# Fitting a nanobody to an acyl carrier protein

How does a protein grip a surface where oily side chains lie beside negative charges? Covering hydrocarbon is generally favorable, but covering a carboxylate strips away its water, a cost that needs a polar partner to repay it. That is the problem posed by our target, an acyl carrier protein from Rhodobacterales, whose largely helical site mixes leucine, valine and methionine with aspartate and glutamate.

Here is the target: MPNDLIHHALTSEIAARRPDIDAAALRDPAATLNDLGIDSLMVVDLIMEFAERYGADLETVLDGVEPPQSLADFTALLSTFQQKAA

And here is our starting binder, a nanobody: QVQLVESGGGLVQAGGSLRLSCAASGRTSGIYAMGWFRQAPGKERESVAAIFRLLGITHYADSVKGRFTISRDNSKNTVYLQMNSLKPEDTAVYYCAAGSNRRDLLAGLYAYWGQGTQVTVSS

Every structure and outcome we discuss is computed, and none comes from an assay. Residues are numbered sequentially along each chain, with no antibody numbering scheme.

At the start, the binder's CDR2 loop lays F52, L54, L55 and I57 across a patch that includes target V44, L58, L62 and P67. From CDR3, R102 forms salt bridges with target D45 and E49. Each mutant is built from, and compared with, the best design so far, which we call the reference.

## 1. A33->T

On this prediction, A33->T in CDR1 would make binding stronger. Alanine has no steady contact with the target, whereas threonine just reaches target M48, and binder F52 now settles against that methionine too. The larger side chain may help close a gap around it. This mutant becomes the reference.

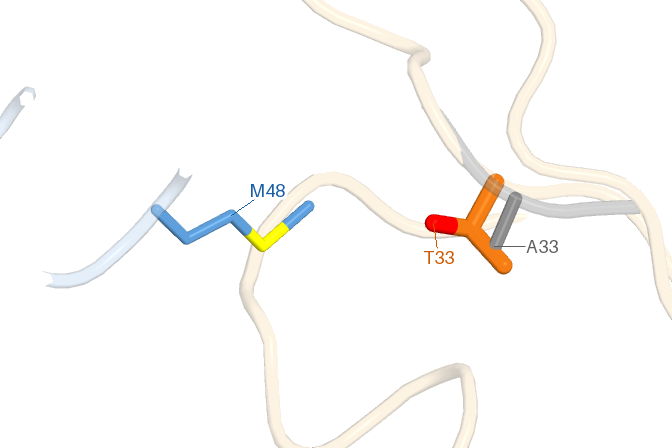
A33->T beside target M48, with the old side chain in gray, the new one in orange and the target's residues in blue. Each close-up shows one of several predicted models, with close polar atoms joined by dashes; some don't hold up in repeat predictions, and the text doesn't count them.

## 2. T33->V and L105->F

We evaluate T33->V together with L105->F in CDR3, and the computed call is neutral. Valine grazes target M48 as threonine does, and phenylalanine takes over leucine's contacts with target L41 and V44. Binder L55 also gains target P67, without evident benefit. The threonine hydroxyl looks dispensable, at least in this pairing. We keep T33 and L105.

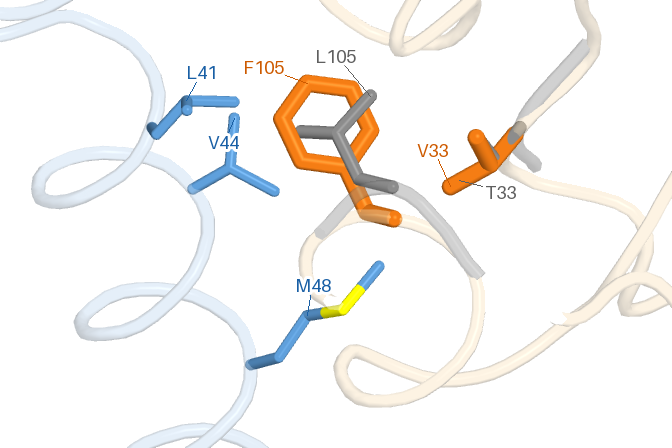
T33->V and L105->F with target L41, V44 and M48.

## 3. L54->N

The L54->N mutant is predicted to bind less strongly than the reference. This CDR2 leucine rests on target L58, E59 and L62. Asparagine is similar in size but polar, and probably a poor partner for those leucines. The mutant cannot be placed reliably on the target, so that remains an inference.

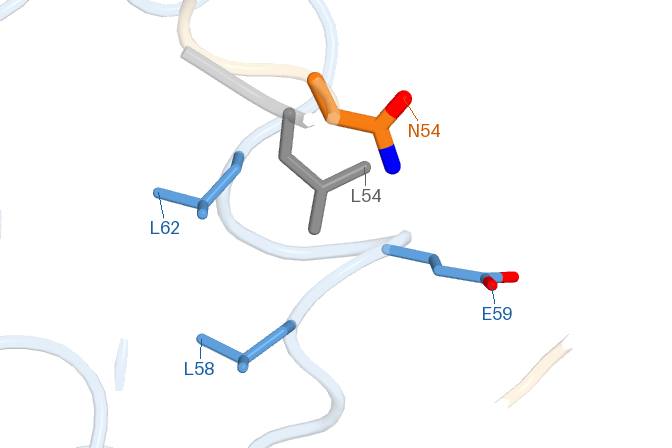
L54->N with target L58, E59 and L62.

## 4. F52->L

Once F52->L is in the sequence, affinity is expected to be lower. The phenylalanine ring spans target V44, M48 and L62. Leucine is also hydrophobic, but smaller and branched, so it may fill that space less well. We have no trustworthy arrangement of the mutant complex to check this against.

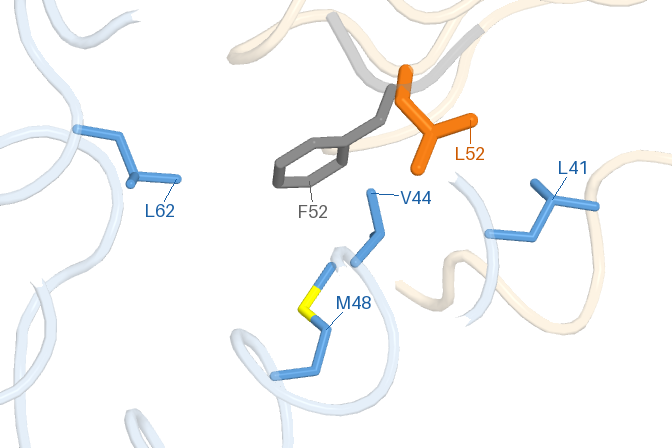
F52->L among target L41, V44, M48 and L62.

## 5. G30->R and I57->S

Together, G30->R and I57->S would make binding far weaker, on this prediction. G30 in CDR1 only brushes target E59, while I57 lies against target S40, V44 and P67. Serine gives up hydrocarbon, and arginine adds bulk and charge where glycine allows flexibility. Either could hurt, and the mutant's position on the target is too uncertain to say more.

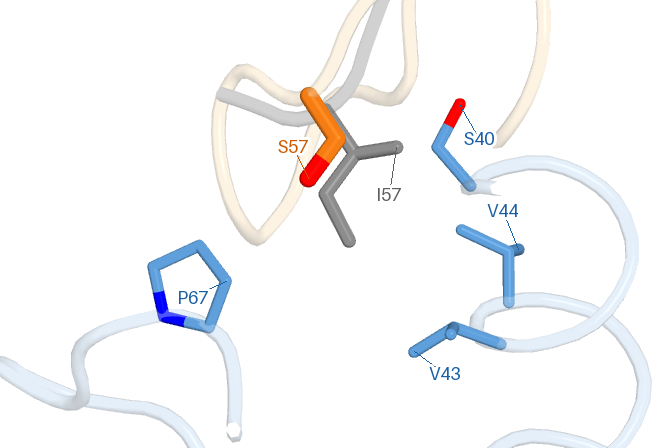
I57->S with target S40, V43, V44 and P67.

## 6. L54->W

For L54->W, the predicted effect on binding is neutral. Tryptophan covers target L58, E59 and L62, just as leucine does. Elsewhere, binder L55 picks up target P67 and binder Y32 loses target E59. Position 54 apparently has room for a large hydrophobic group but gains nothing from it, so leucine stays.

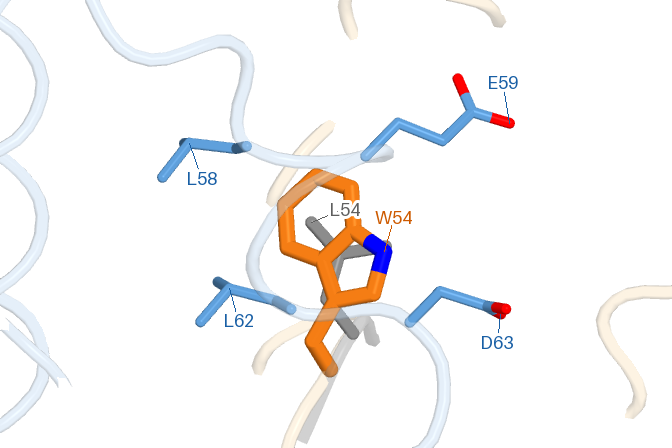
L54->W with target L58, E59, L62 and D63.

## 7. Y32->F and L105->D

The mutant carrying Y32->F and L105->D is modelled as binding less strongly than the reference. In CDR1, phenylalanine keeps tyrosine's contact with target L58 but loses target E59. In CDR3, aspartate abandons leucine's contacts with target L41 and V44. A carboxylate is a plausible misfit beside oily residues on an acidic protein, though this pair alone cannot assign the blame.

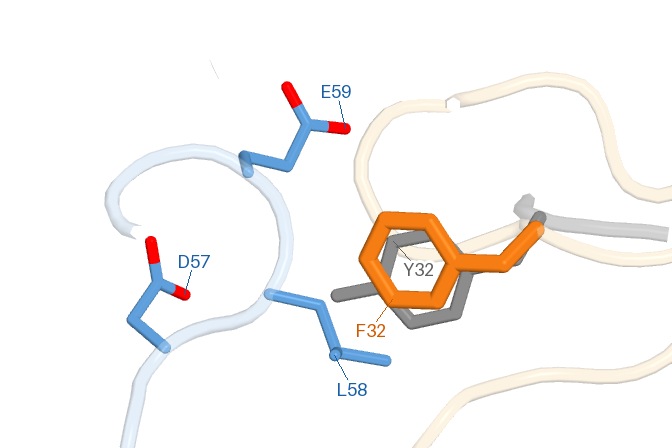
Y32->F with target D57, L58 and E59.

## 8. F52->S

With F52->S in place, predicted affinity is far lower. Serine is small and polar, with little to offer target V44, M48 and L62 in place of the ring, and no dependable pose emerges. The loss exceeds that with leucine, suggesting that both size and hydrophobicity matter here.

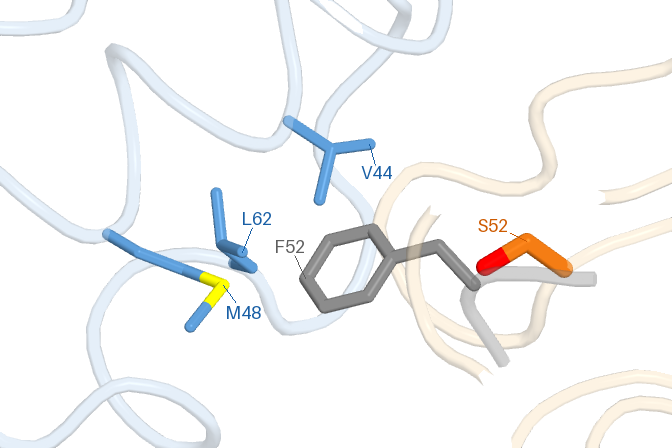
F52->S with target V44, M48 and L62.

## 9. H59->W and R102->M

On this prediction, H59->W and R102->M would make binding far stronger. In CDR2, tryptophan keeps histidine's contact with target L41 and offers it a broader face. In CDR3, arginine leans on target M48 and pairs with target D45 and E49, but also sits near the like charge of target R17. Methionine instead lies against target L41 and V44.

The neighbors rearrange as well: binder R103 gains target L41, binder L105 leaves target L41 and V44, and binder F52 loses target M48. Better hydrophobic burial and relief of repulsion may outweigh the lost salt bridges, but we cannot credit either swap alone. Both join T33 in the new reference.

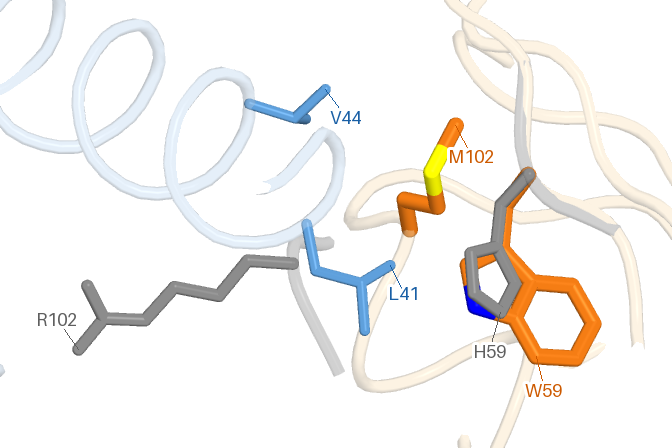
H59->W and R102->M with target L41 and V44, the old binder superimposed on the new pose.

## 10. F52->H

We evaluate F52->H, and the computed call is strongly unfavorable. Phenylalanine sits against target V44 and L62, whereas histidine only skims them and target M48. Binder L55 shifts from target V65 to I47, and binder Y32 loses target E59. A flat ring seems insufficient when it is smaller and more polar.

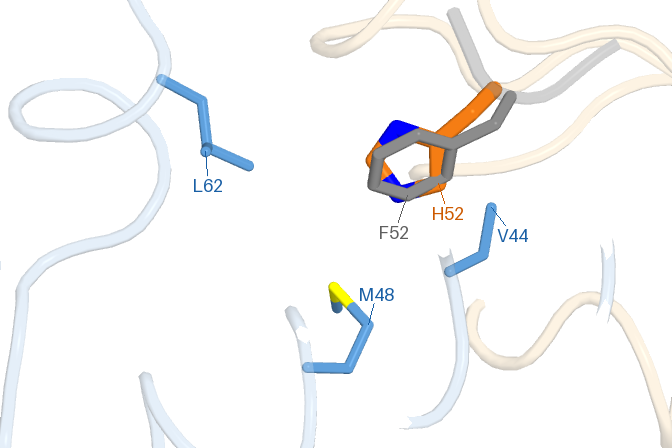
F52->H with target V44, M48 and L62.

## 11. Y32->F

With Y32->F alone, the mutant is predicted to bind about as strongly as the reference. Both rings touch target M48, L58 and E59, so the hydroxyl appears to add little. This points toward L105->D as the trouble in mutant 7, although the reference has since changed. We keep tyrosine.

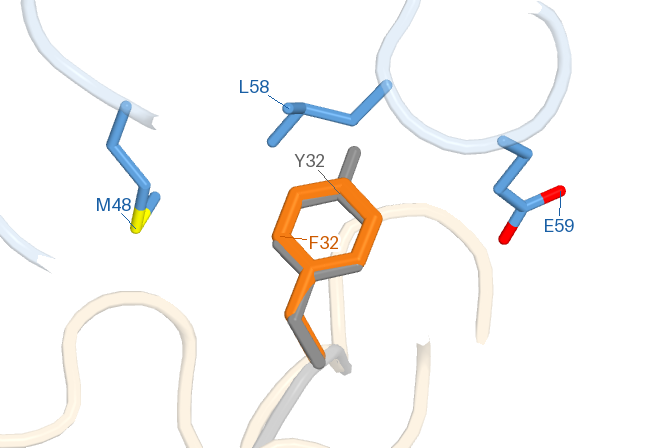
Y32->F with target M48, L58 and E59.

## 12. T58->G

Once T58->G is in CDR2, expected affinity is essentially unchanged. This residue hydrogen-bonds to target S40 through its backbone, and glycine preserves that bond, which probably explains the tolerance. Binder Y32 loses target M48 at no clear cost. Threonine stays.

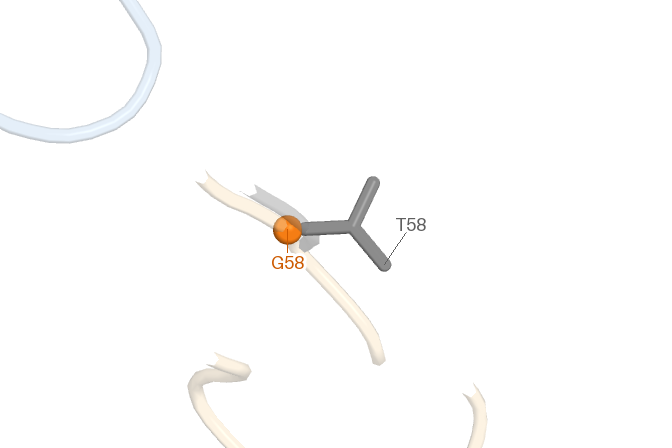
A close-up of T58->G in the binder.

## 13. R53->K

R53->K in CDR2 would leave binding about the same, by this calculation. The arginine forms a salt bridge with target E59 in the starting design, but hardly reaches it in the current reference. Lysine makes no lasting contact, and binder Y32 also loses target E59. There seems to be little left to lose here, and the reference stands.

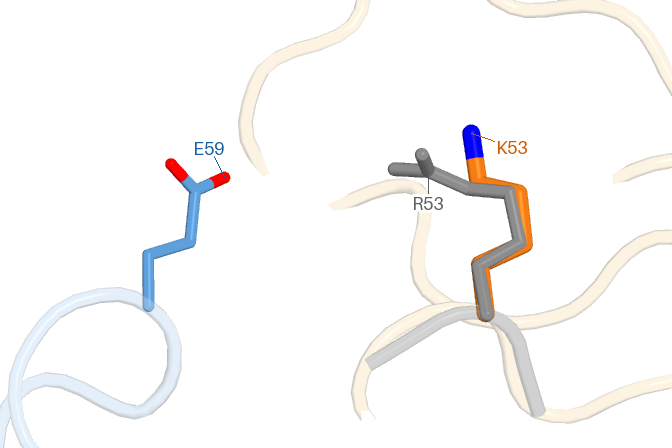
R53->K with target E59.

## 14. F52->W and T58->A

For F52->W with T58->A, the predicted verdict on binding is unfavorable. Tryptophan keeps target V44 and L62 and adds target I47, M48 and L58, while alanine retains the backbone bond to target S40. These contacts do not explain the loss. Since position 58 tolerates glycine, we might suspect an awkward fit of the larger ring, but that swap is not isolated.

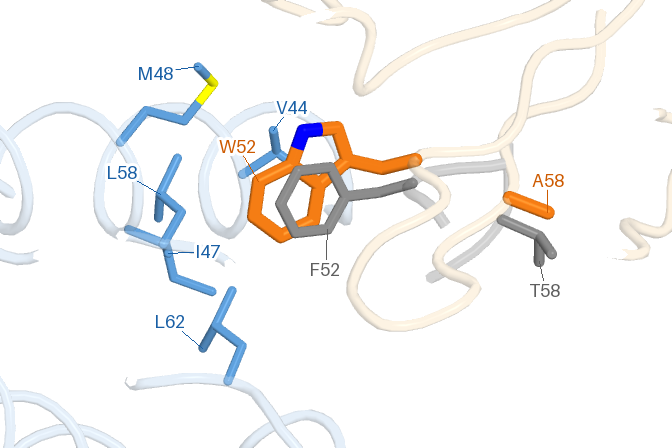
F52->W and T58->A with target V44, I47, M48, L58 and L62.

## 15. L55->W

The L55->W mutant is predicted to bind less strongly than the reference. Leucine touches target L62 and V65. Tryptophan reaches target I47, L62, E66, P67, P68 and L77, and hydrogen-bonds to the backbone of target V65.

But look at the rest of the binder: I57 loses target P67, T58 loses its bond to target S40, and M102 loses target V44. The bulky ring may win its own contacts by displacing those of its neighbors.

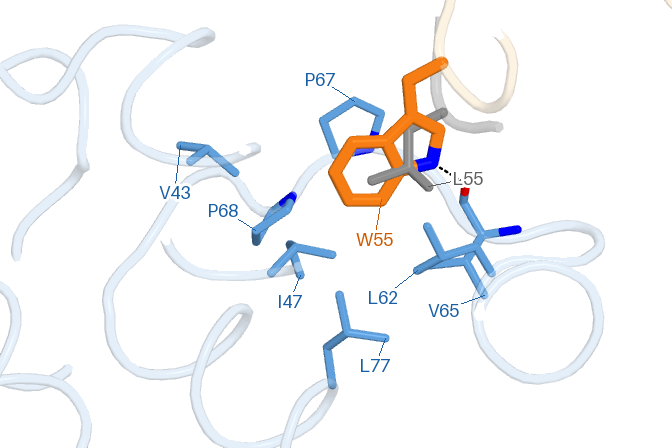
L55->W with target V43, I47, L62, V65, P67, P68 and L77.

## 16. L55->Y

Once L55->Y is in the sequence, computed affinity is far lower. Tyrosine keeps leucine's partners and adds target I47, E66 and P67, yet binder I57, T58 and M102 suffer the same losses as with tryptophan. Again, an aromatic ring seems to unseat the interface, though the contacts do not establish why tyrosine costs more.

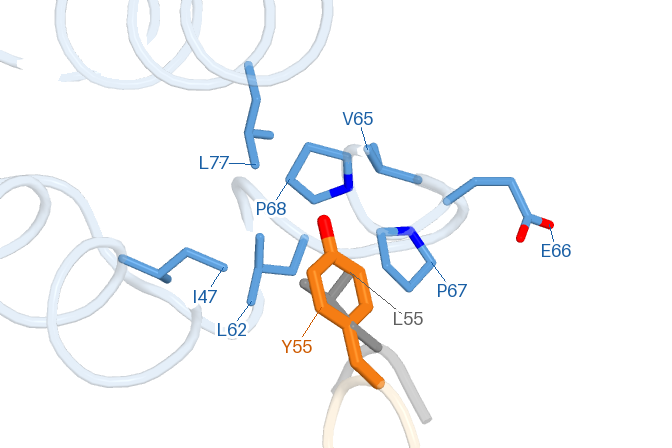
L55->Y with target residues including I47, L62, V65, E66 and P67.

## 17. L54->G and I57->L

On this prediction, L54->G with I57->L would weaken binding. Glycine loses target L58 and scarcely meets target L62. Leucine at binder position 57 keeps target V44 but trades target S40 and P67 for V43. Binder F52 and L55 gain target I47, and binder R53 replaces Y32 against target E59, evidently without compensating. Lost packing at either swapped position could be responsible.

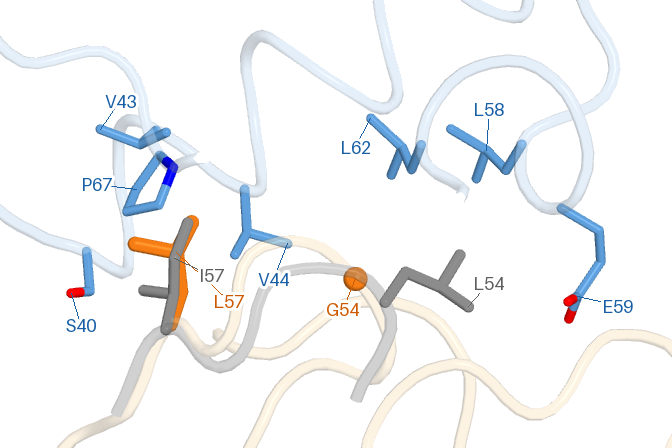
L54->G and I57->L with target S40, V43, V44, L58, E59, L62 and P67.

## 18. F52->D

We evaluate F52->D, and the computed call is strongly unfavorable. Of the ring's contacts, only a glancing touch on target V44 survives. Binder Y32 loses target M48 and binder M102 loses target V44, although binder R103 gains target D45. Aspartate probably pays twice, by removing hydrophobic surface and by putting charge in an oily patch.

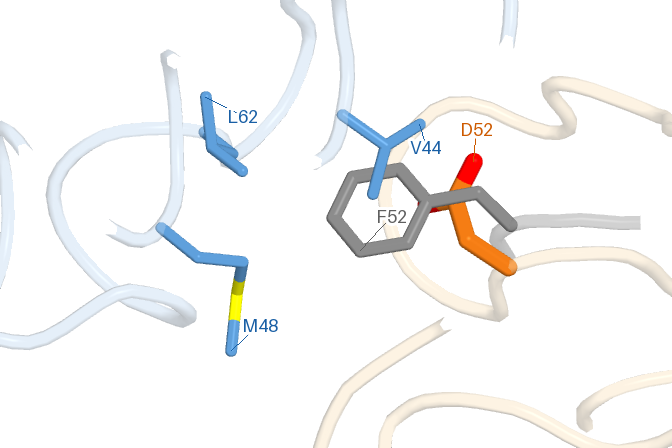
F52->D with target V44, M48 and L62.

## 19. L54->Q and L106->Y

The mutant with L54->Q and L106->Y is predicted to bind far less strongly than the reference. Glutamine retains target L62 but loses target L58. In CDR3, tyrosine gives up leucine's contact with target L41, and binder R103 lets go of that residue too. Packing thins in separate parts of the site, and either swap may contribute.

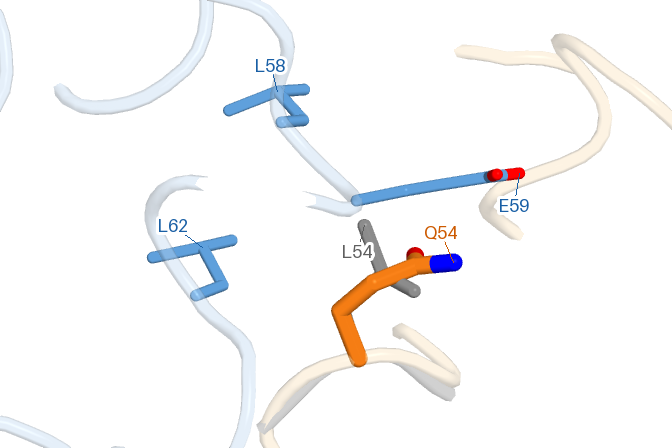
L54->Q with target L58, E59 and L62.

## What this target wants

The best design overall is mutant 9, which carries A33->T, H59->W and R102->M. Its interface is modelled with confidence, and its predicted binding is far stronger than that of the starting nanobody.

Here is its sequence: QVQLVESGGGLVQAGGSLRLSCAASGRTSGIYTMGWFRQAPGKERESVAAIFRLLGITWYADSVKGRFTISRDNSKNTVYLQMNSLKPEDTAVYYCAAGSNMRDLLAGLYAYWGQGTQVTVSS

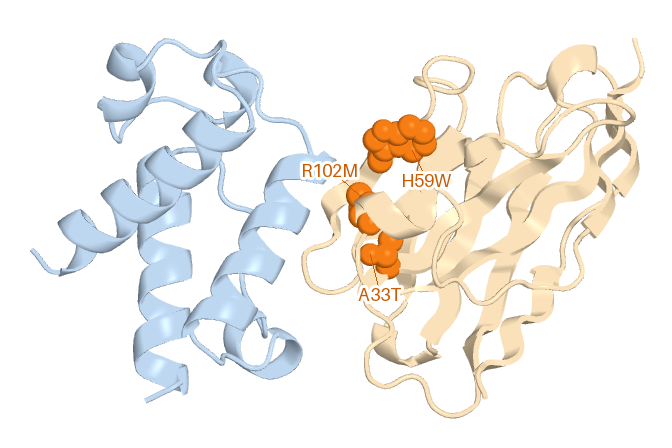
The final complex, with the target in pale blue, the binder in pale orange and the side chains that differ from the start as orange spheres.

The predictions favor a hydrophobic CDR2 with closely matched shapes. Binder position 52, over target V44 and L62, prefers phenylalanine to every alternative tried. Position 54 takes leucine or tryptophan against target L58 and L62, while position 55 prefers leucine to the larger aromatics. Isoleucine is the safest choice at 57, though it is changed only in paired swaps.

Around target L41, the predictions favor binder W59 and M102 together, with L106 retained. Near target M48, they favor threonine over alanine at binder position 33, and valine may serve too. Polar contacts complete the modelled interface: the backbone of binder T58 bonds to target S40, while binder N101 and R103, neither of them varied, meet target D45 with a hydrogen bond and a salt bridge, respectively. Binder positions 32, 53 and 58 allow some latitude.

The predictions argue against small or polar side chains at binder positions 52 and 54, bulky rings at 55, and probably a negative charge at 105. Above all, they favor covering the target's oily surface with side chains that fit without pushing their neighbors out of place.